Recognition of a gpW Family Protein by a Nanobody

The target is a gpW family protein from Marinomonas, possibly one domain of it, and the binder is a nanobody of 117 residues. Residues are counted straight along each chain, not by an antibody numbering scheme.

Target sequence: MTPQQKLEEAETALHELSLGKRVAKISRGGKNLEFTAANMSDLRRYINELKQQISGTQRRPMRVSQ
Starting binder sequence: QVQLAESGGGLVQPGGSLRLSCSASGGISRILVMGWYRQAPGKQRELVASIQTSGSGNTNYADSVKGRFTISRDNVEKRVYLEMNNLKPEDTAVYYCNADDGVRDYWGQGTQVTVSS

Structure prediction before any mutation:
């Protein structure tokens, strides 16, 4: 998965939690990660790391931000 | 930067048990999942077990070790354990601790596990 694909998956998971889902899931190399309100800060931190990776100077084409 | 320290490998008889330990230090607050991979000579490195370290403790196991191996974590420290029971000669491999922060994988140096009579 590209960093942008990972970001889209993680943002979808965060959005699902904001809509009231009790558990949201993402995948990491065949390993399933589960997030709830209790560890939402870990998901937000992961999202921020992905955004920093994508917006690093040479890796920020305009199409990344669709 | 995350650093991993492994311990607990060794030589054991078939049917025996070992407990592997791995401690993580450095930028560990970003680690989402830790686990163990193994590599036998001439084979590809394979996932053995993983545990989510960022909350709920969700676990995953390779089919070949289910019911024999148990992964666990220490809630106080970023440390994971692999309890290996009913060991078989086919479990012989170098076992590597892995930590994954979603962006980067971190690896220990590996510990040899040998199951032989």

Every structure and every verdict on binding here is computed; nothing has been measured.

The site on the target combines a stretch of strand and turn, from R28 to F35, with loop residues A38 and N39 and helical residues K6, D42, R45, Y46, E49, L50 and Q53. Its surface is mixed. R28, K31 and R45 are positive, E34, D42 and E49 are negative, and L33, Y46 and L50 offer greasy or aromatic patches. The starting binder meets it with all three CDR loops. In CDR1, L32 and V33 cover target L33, while R30 rests on target E49. In CDR2, S50 touches target K31, and the side chains of Q52 and N58 hydrogen-bond to the strand's backbone. In CDR3, D100 forms salt bridges with target R28 and K31, and the backbone of G102 bonds to target K6 and R28.

The first step is a single swap in CDR2, S to D at position 50. Given this swap, the variant is expected to fall far short of the starting design in binding the target, so the starting design remains the best design so far. S50 sits against target K31, but D50 hardly meets it, and nearby N58 loses its packing on target E34. An acid beside a lysine looks favorable on charge alone, so the likelier cost is the lost contact, though the contacts do not say why it is lost.

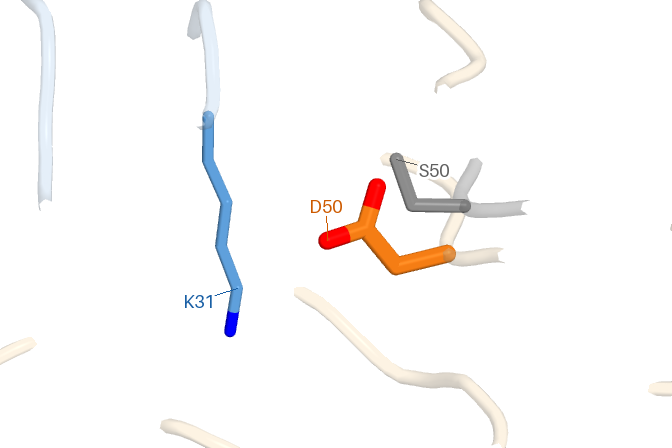
The binder's S to D swap at position 50, with the old side chain in gray, the new one in orange and target K31 in blue. Throughout, dashed lines are the polar contacts of just the one model drawn; some don't hold up in repeat predictions, and the text doesn't count them.

The next step pairs S to Q at position 54, in CDR2, with G to I at position 102, in CDR3. What the pair produces, where the target is concerned, is much weaker predicted binding, and the starting design is kept. Originally S54 only grazes target N39 and D42, while the backbone of G102 bonds to target K6 and R28. The variant has no reliable predicted placement, so its new contacts cannot be read. Isoleucine puts a bulky side chain where glycine has none, which may disturb that close backbone approach, but the two swaps are not separated.

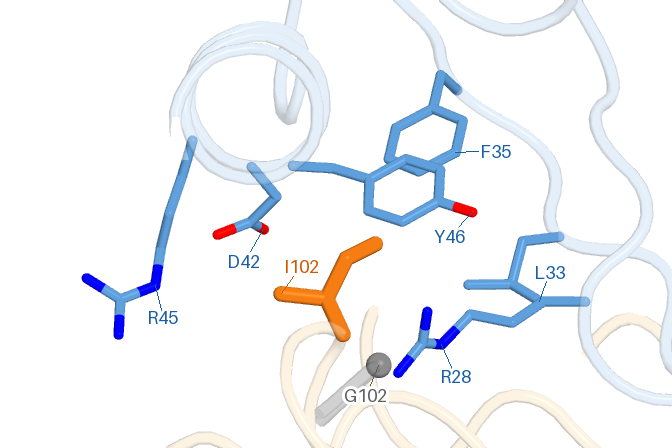
The binder's G to I swap at position 102, near target R28, L33, F35, D42, R45 and Y46.

Another step joins L to Y at position 32, in CDR1, to S to V at position 56, in CDR2. Relative to the best design so far, this pair is predicted to bind far worse, and it is dropped. L32 packs against target L33 and Y46, whereas S56 has no lasting contact with the target. The model cannot settle how the variant docks. Tyrosine is larger than leucine and carries a polar hydroxyl, so it may suit this greasy spot less well, though the swap at 56 could also contribute.

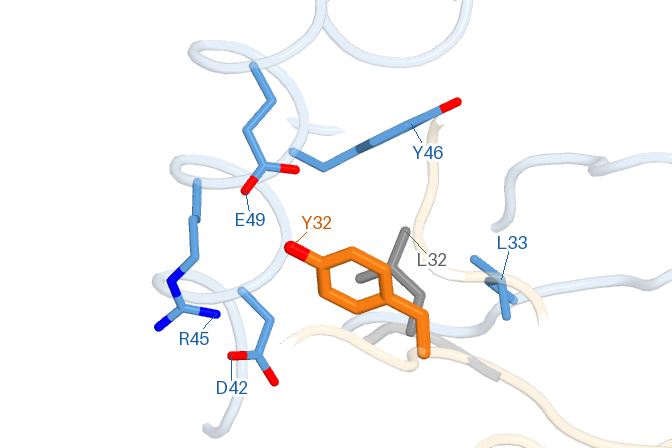
The binder's L to Y swap at position 32, near target L33, D42, R45, Y46 and E49.

The same two positions change again, with L to I at 32 and S to E at 56. In terms of binding, the pair is predicted to be a large step backward from the best design so far, which still stands. Isoleucine is as greasy as leucine and differs mainly in shape, while E56 brings a negative charge to a position that had no steady contact. With no dependable docked structure, the contacts cannot show which swap does the harm.

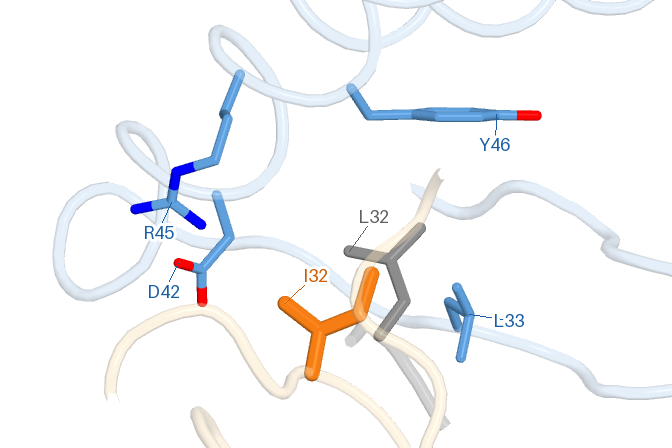
The binder's L to I swap at position 32, near target L33, D42, R45 and Y46.

Now L to Q at position 32 comes with G to P at position 102. Given these swaps, the variant is expected to fall short of the best design so far in binding the target, and the starting design is retained. Q32 still packs on target L33, and its side chain bonds to the backbone of target E34, but the contact with target Y46 is gone. P102 keeps a backbone bond to target R28, loses the one to K6, and packs on target F35 and D42. The whole binder shifts. Y37 gains hydrogen bonds to the backbone of target G29 and to K31, while Q52 loses its contacts with L33 and E34. R30 leaves target E49 and approaches R45, trading an opposite charge for a like one, which is a plausible part of the cost.

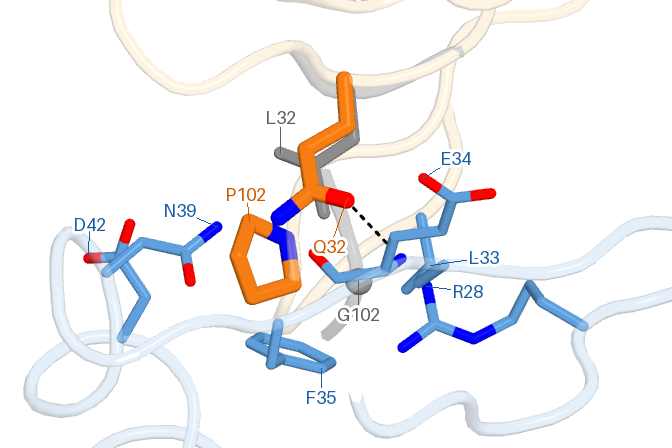
The binder's swaps L to Q at position 32 and G to P at position 102, with the old binder laid onto the new pose, near target R28, L33, E34, F35, N39 and D42.

This step combines V to G at position 33, in CDR1, with N to Y at position 58, in CDR2. What the pair produces, where the target is concerned, is far weaker predicted binding, so nothing is carried forward. V33 packs on target K31 and L33. The side chain of N58 bonds to the backbone of target N32 and also packs on E34. No trustworthy arrangement of the variant emerges. Glycine has no side chain to cover target L33, and tyrosine lacks asparagine's amide, so either swap could plausibly hurt.

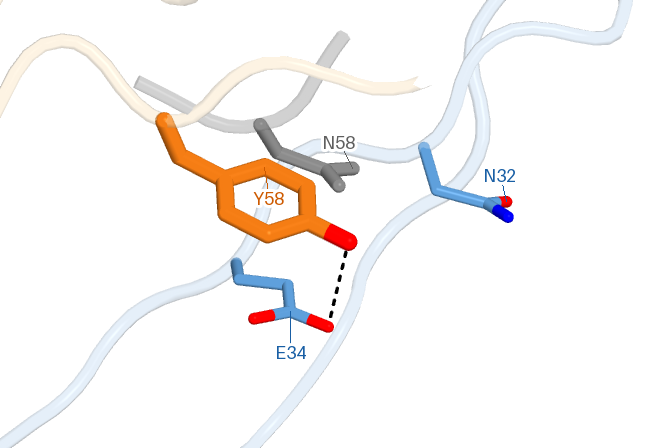
The binder's N to Y swap at position 58, near target N32 and E34.

Position 33 changes again, V to P, alongside S to N at position 54. Relative to the best design so far, the pair is predicted to bind far worse, and the starting design holds its place. V33 has the same contacts with target K31 and L33 as before, and S54 only brushes target N39 and D42. The docking is again unresolved. Proline is rigid and may bend CDR1 away from its working shape, but N54 cannot be excluded as a cause.

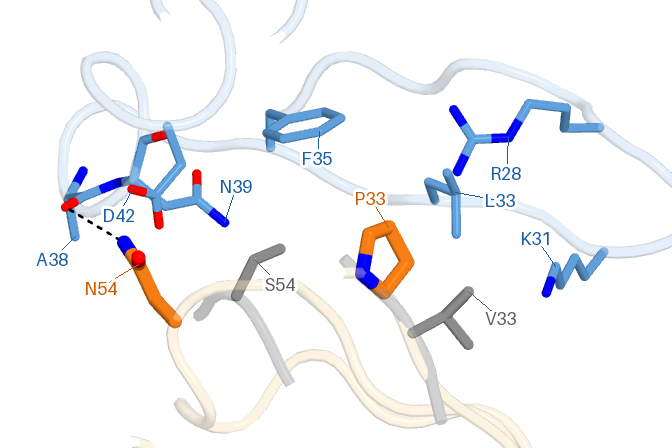
The binder's swaps V to P at position 33 and S to N at position 54, near target R28, K31, L33, F35, A38, N39 and D42.

Here R to I at position 30, in CDR1, is joined by V to T at position 103, in CDR3. In terms of binding, the pair is predicted to be a step backward from the best design so far, and it is set aside. R30 and V103 both pack on target E49. After the swaps, I30 rests on target R45 and T103 on L50 and Q53, while the backbone of G102 gains a bond to Y46. Isoleucine cannot offer E49 a positive charge, which may explain part of the loss.

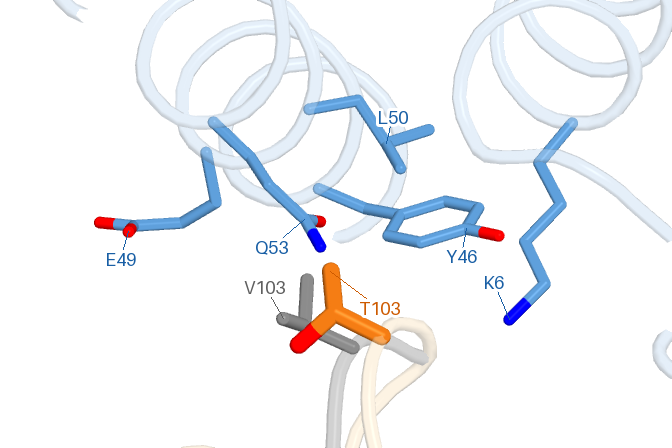
The binder's V to T swap at position 103, near target K6, Y46, E49, L50 and Q53.

The next step is a lone swap, S to Y at position 50. Given this swap, the variant is expected to surpass the best design so far in binding the target, and it becomes the new best. Y50 still packs on target K31, and its side chain adds a hydrogen bond to the backbone of target N32. Nearby, Y37 gains a bond to K31 and Q52 packs on E34. A broad aromatic ring with a hydroxyl can both cover a lysine and form a hydrogen bond, which probably suits this edge of the strand.

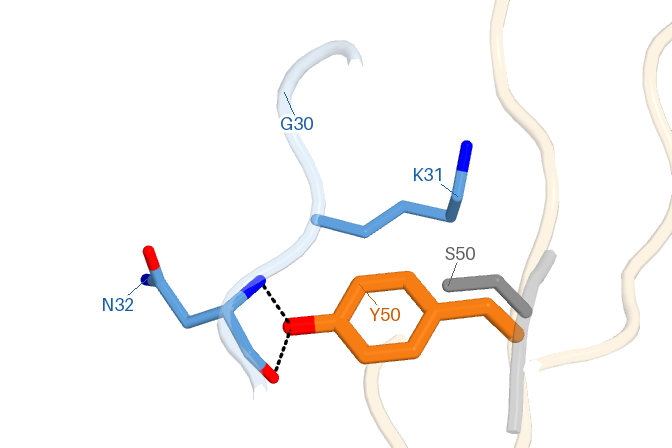
The binder's S to Y swap at position 50, near target G30, K31 and N32.

On that background, G to N at position 55, in CDR2, is paired with N to W at position 98, in CDR3. What the pair produces, where the target is concerned, is much weaker predicted binding, so the Y50 design stays. Both original residues have only marginal contacts, G55 with target N39 and N98 with target K31. The variant's position on the target is too uncertain to interpret. Tryptophan is far bulkier than asparagine and may crowd the loop, though N55 could share the blame.

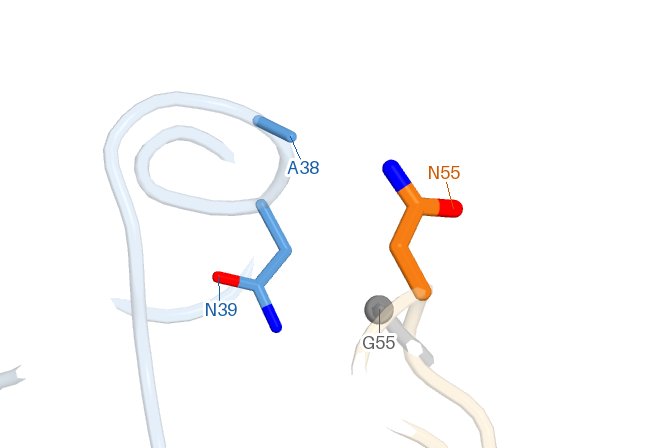
The binder's G to N swap at position 55, near target A38 and N39.

Next comes G to H at position 102, alone. Relative to the best design so far, this swap is predicted to give weaker binding, and the Y50 design is kept. H102 packs on target Y46 and E49 and hydrogen-bonds to E49. Y37 and L47 pack on K31, and N98 bonds to it. Against these gains, the backbone bond from position 102 to target K6 disappears, as does S54's bond to N39. Losing that backbone anchor may outweigh the new side-chain contacts.

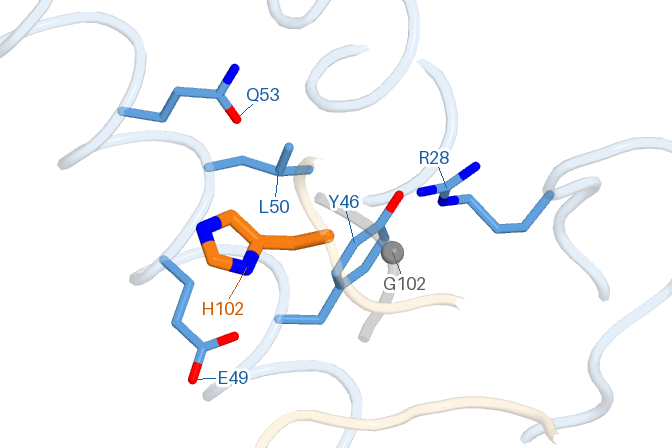
The binder's G to H swap at position 102, near target R28, Y46, E49, L50 and Q53.

This step puts S to A at position 56 together with D to S at position 100, in CDR3. In terms of binding, the pair is predicted to be an improvement over the best design so far, and both swaps are carried forward. Position 56 has no steady contact before or after. D100 gives up its salt bridge with target K31, and S100 only grazes R28, while V103 now packs on Y46. Losing a salt bridge would normally be a cost, so the contacts do not explain the gain, and it cannot be assigned to either swap.

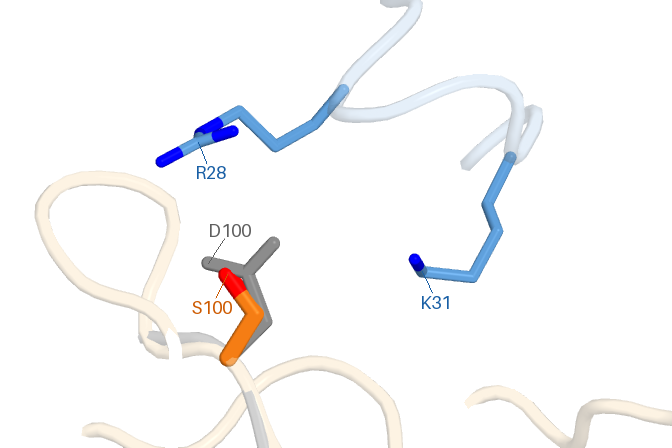
The binder's D to S swap at position 100, near target R28 and K31.

G to H at position 102 returns, alone, on this newer background. Given this swap, the variant is expected to fall far short of the best design so far in binding the target, so G102 stays. H102 again packs on target Y46 and E49 and bonds to E49. N98 bonds to K31, and the backbones of D101 and R104 bond to R28. However, position 102 loses its own backbone bonds to R28 and Y46, and V103 leaves Y46 and L50. The lost backbone bonds are again a likely cost, but the contacts do not account for so large a drop.

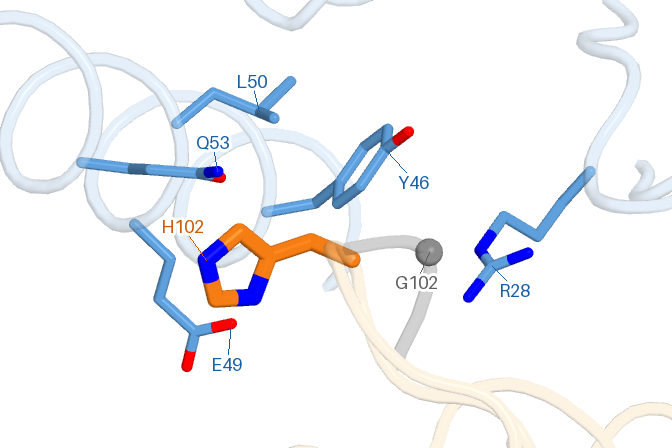
The binder's G to H swap at position 102 on the newer background, near target R28, Y46, E49, L50 and Q53.

The same histidine swap, G to H at position 102, now comes with G to K at position 55. What the pair produces, where the target is concerned, is tighter predicted binding, and it becomes the new best. The backbone of K55 bonds to target N39 and D42. H102 packs on target Y46, E49, L50 and Q53, and this time its backbone bonds to K6. R30 bonds to the backbone of D42, though it also nears the like-charged R45. L32 loses its packing on L33, S54 its bond to D42, and V103 its packing on Y46. Since H102 alone is predicted to do far worse on this same background, the gain appears to depend on K55 being present, perhaps because CDR2 is better anchored. K55 without H102 is untested.

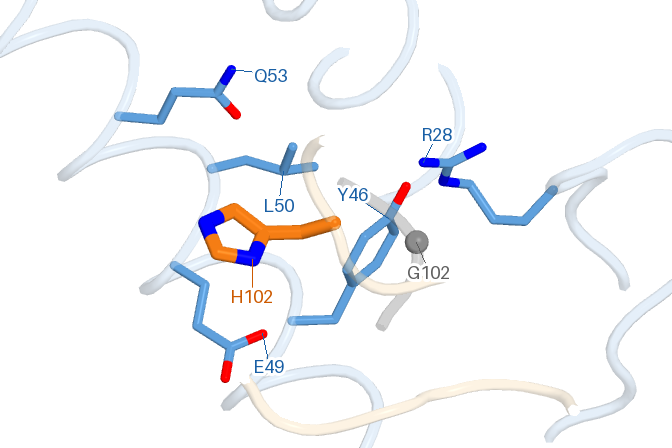
The binder's G to H swap at position 102, made together with G to K at position 55, near target R28, Y46, E49, L50 and Q53.

Two CDR1 swaps follow, R to P at position 30 and V to Y at position 33. Relative to the best design so far, the pair is predicted to bind far worse, and it is not kept. R30 now forms a salt bridge with target E49 and bonds to the backbone of D42, while V33 packs on K31 and L33. The variant yields no clear docked structure. Proline cannot replace arginine's charge, and tyrosine is much larger than valine, so either may be at fault.

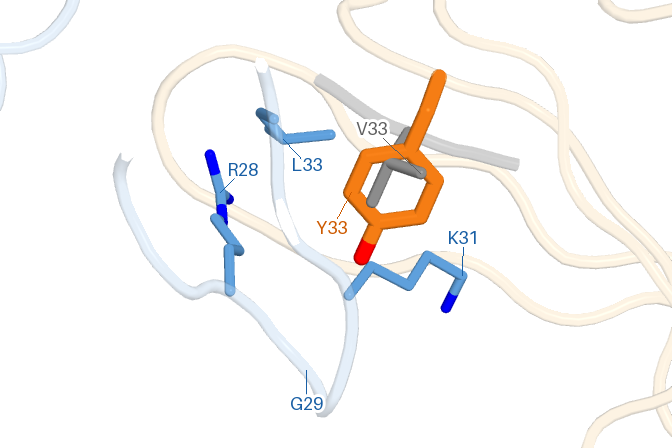
The binder's V to Y swap at position 33, near target R28, G29, K31 and L33.

Another step pairs S to G at position 100 with D to A at position 105, both in CDR3. In terms of binding, the pair is predicted to be a large step backward from the best design so far, which is unchanged. S100 packs on target R28, and D105 forms a salt bridge with it. How the variant would sit is left unresolved. Alanine has no charge to pair with R28, a likely loss, though G100 may add to it.

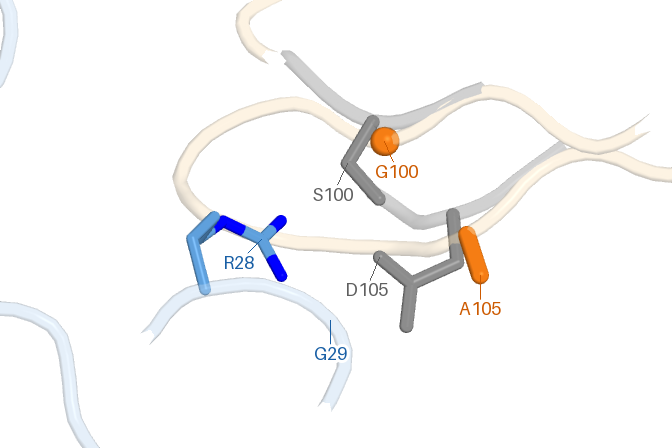
The binder's swaps S to G at position 100 and D to A at position 105, laid onto the earlier design's pose, near target R28 and G29.

The overall best is therefore the design carrying Y50, K55, A56, S100 and H102, and it is predicted to bind far better than the starting design.

Final binder sequence: QVQLAESGGGLVQPGGSLRLSCSASGGISRILVMGWYRQAPGKQRELVAYIQTSKAGNTNYADSVKGRFTISRDNVEKRVYLEMNNLKPEDTAVYYCNASDHVRDYWGQGTQVTVSS

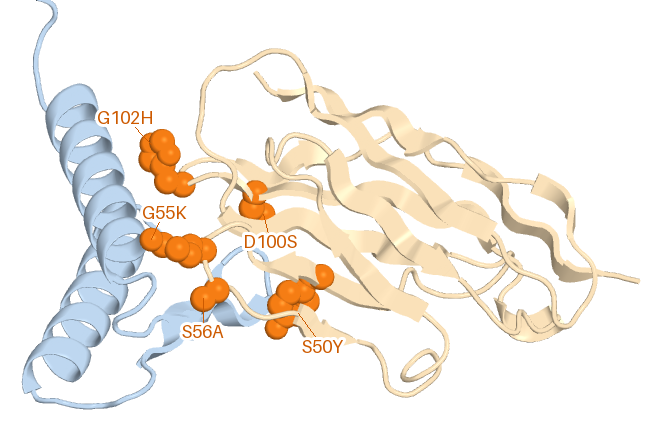
The whole final complex, with the target in pale blue, the binder in pale orange and the side chains that differ from the start as orange spheres.

For this target, the predictions favor a binder that follows the strand and also reaches the neighboring helices. Position 50 gives the clearest lesson, because its swaps were made alone: tyrosine, which covers K31 and bonds to the backbone of N32, is favored over serine, and aspartate is disfavored. Beside it, Q52 and N58 supply polar side chains that bond to the strand's backbone. In CDR1, the predictions favor keeping leucine at 32, valine at 33 and arginine at 30, where the arginine can pair with E49. Every replacement tried there is predicted to do worse, but always alongside a second swap, so the evidence is suggestive only.

In CDR3, D105 looks worth keeping as a negative partner for R28, again with doubt because its swap was paired. Serine at 100 is acceptable in the best design, although its separate effect is unknown. Position 102 depends on context: histidine is favored only with lysine at 55, and isoleucine and proline are disfavored in their pairings. What the predictions advise against is an acid at 50, histidine at 102 without K55, and any trade of a backbone anchor for side-chain contacts on the assumption that more contacts mean better binding.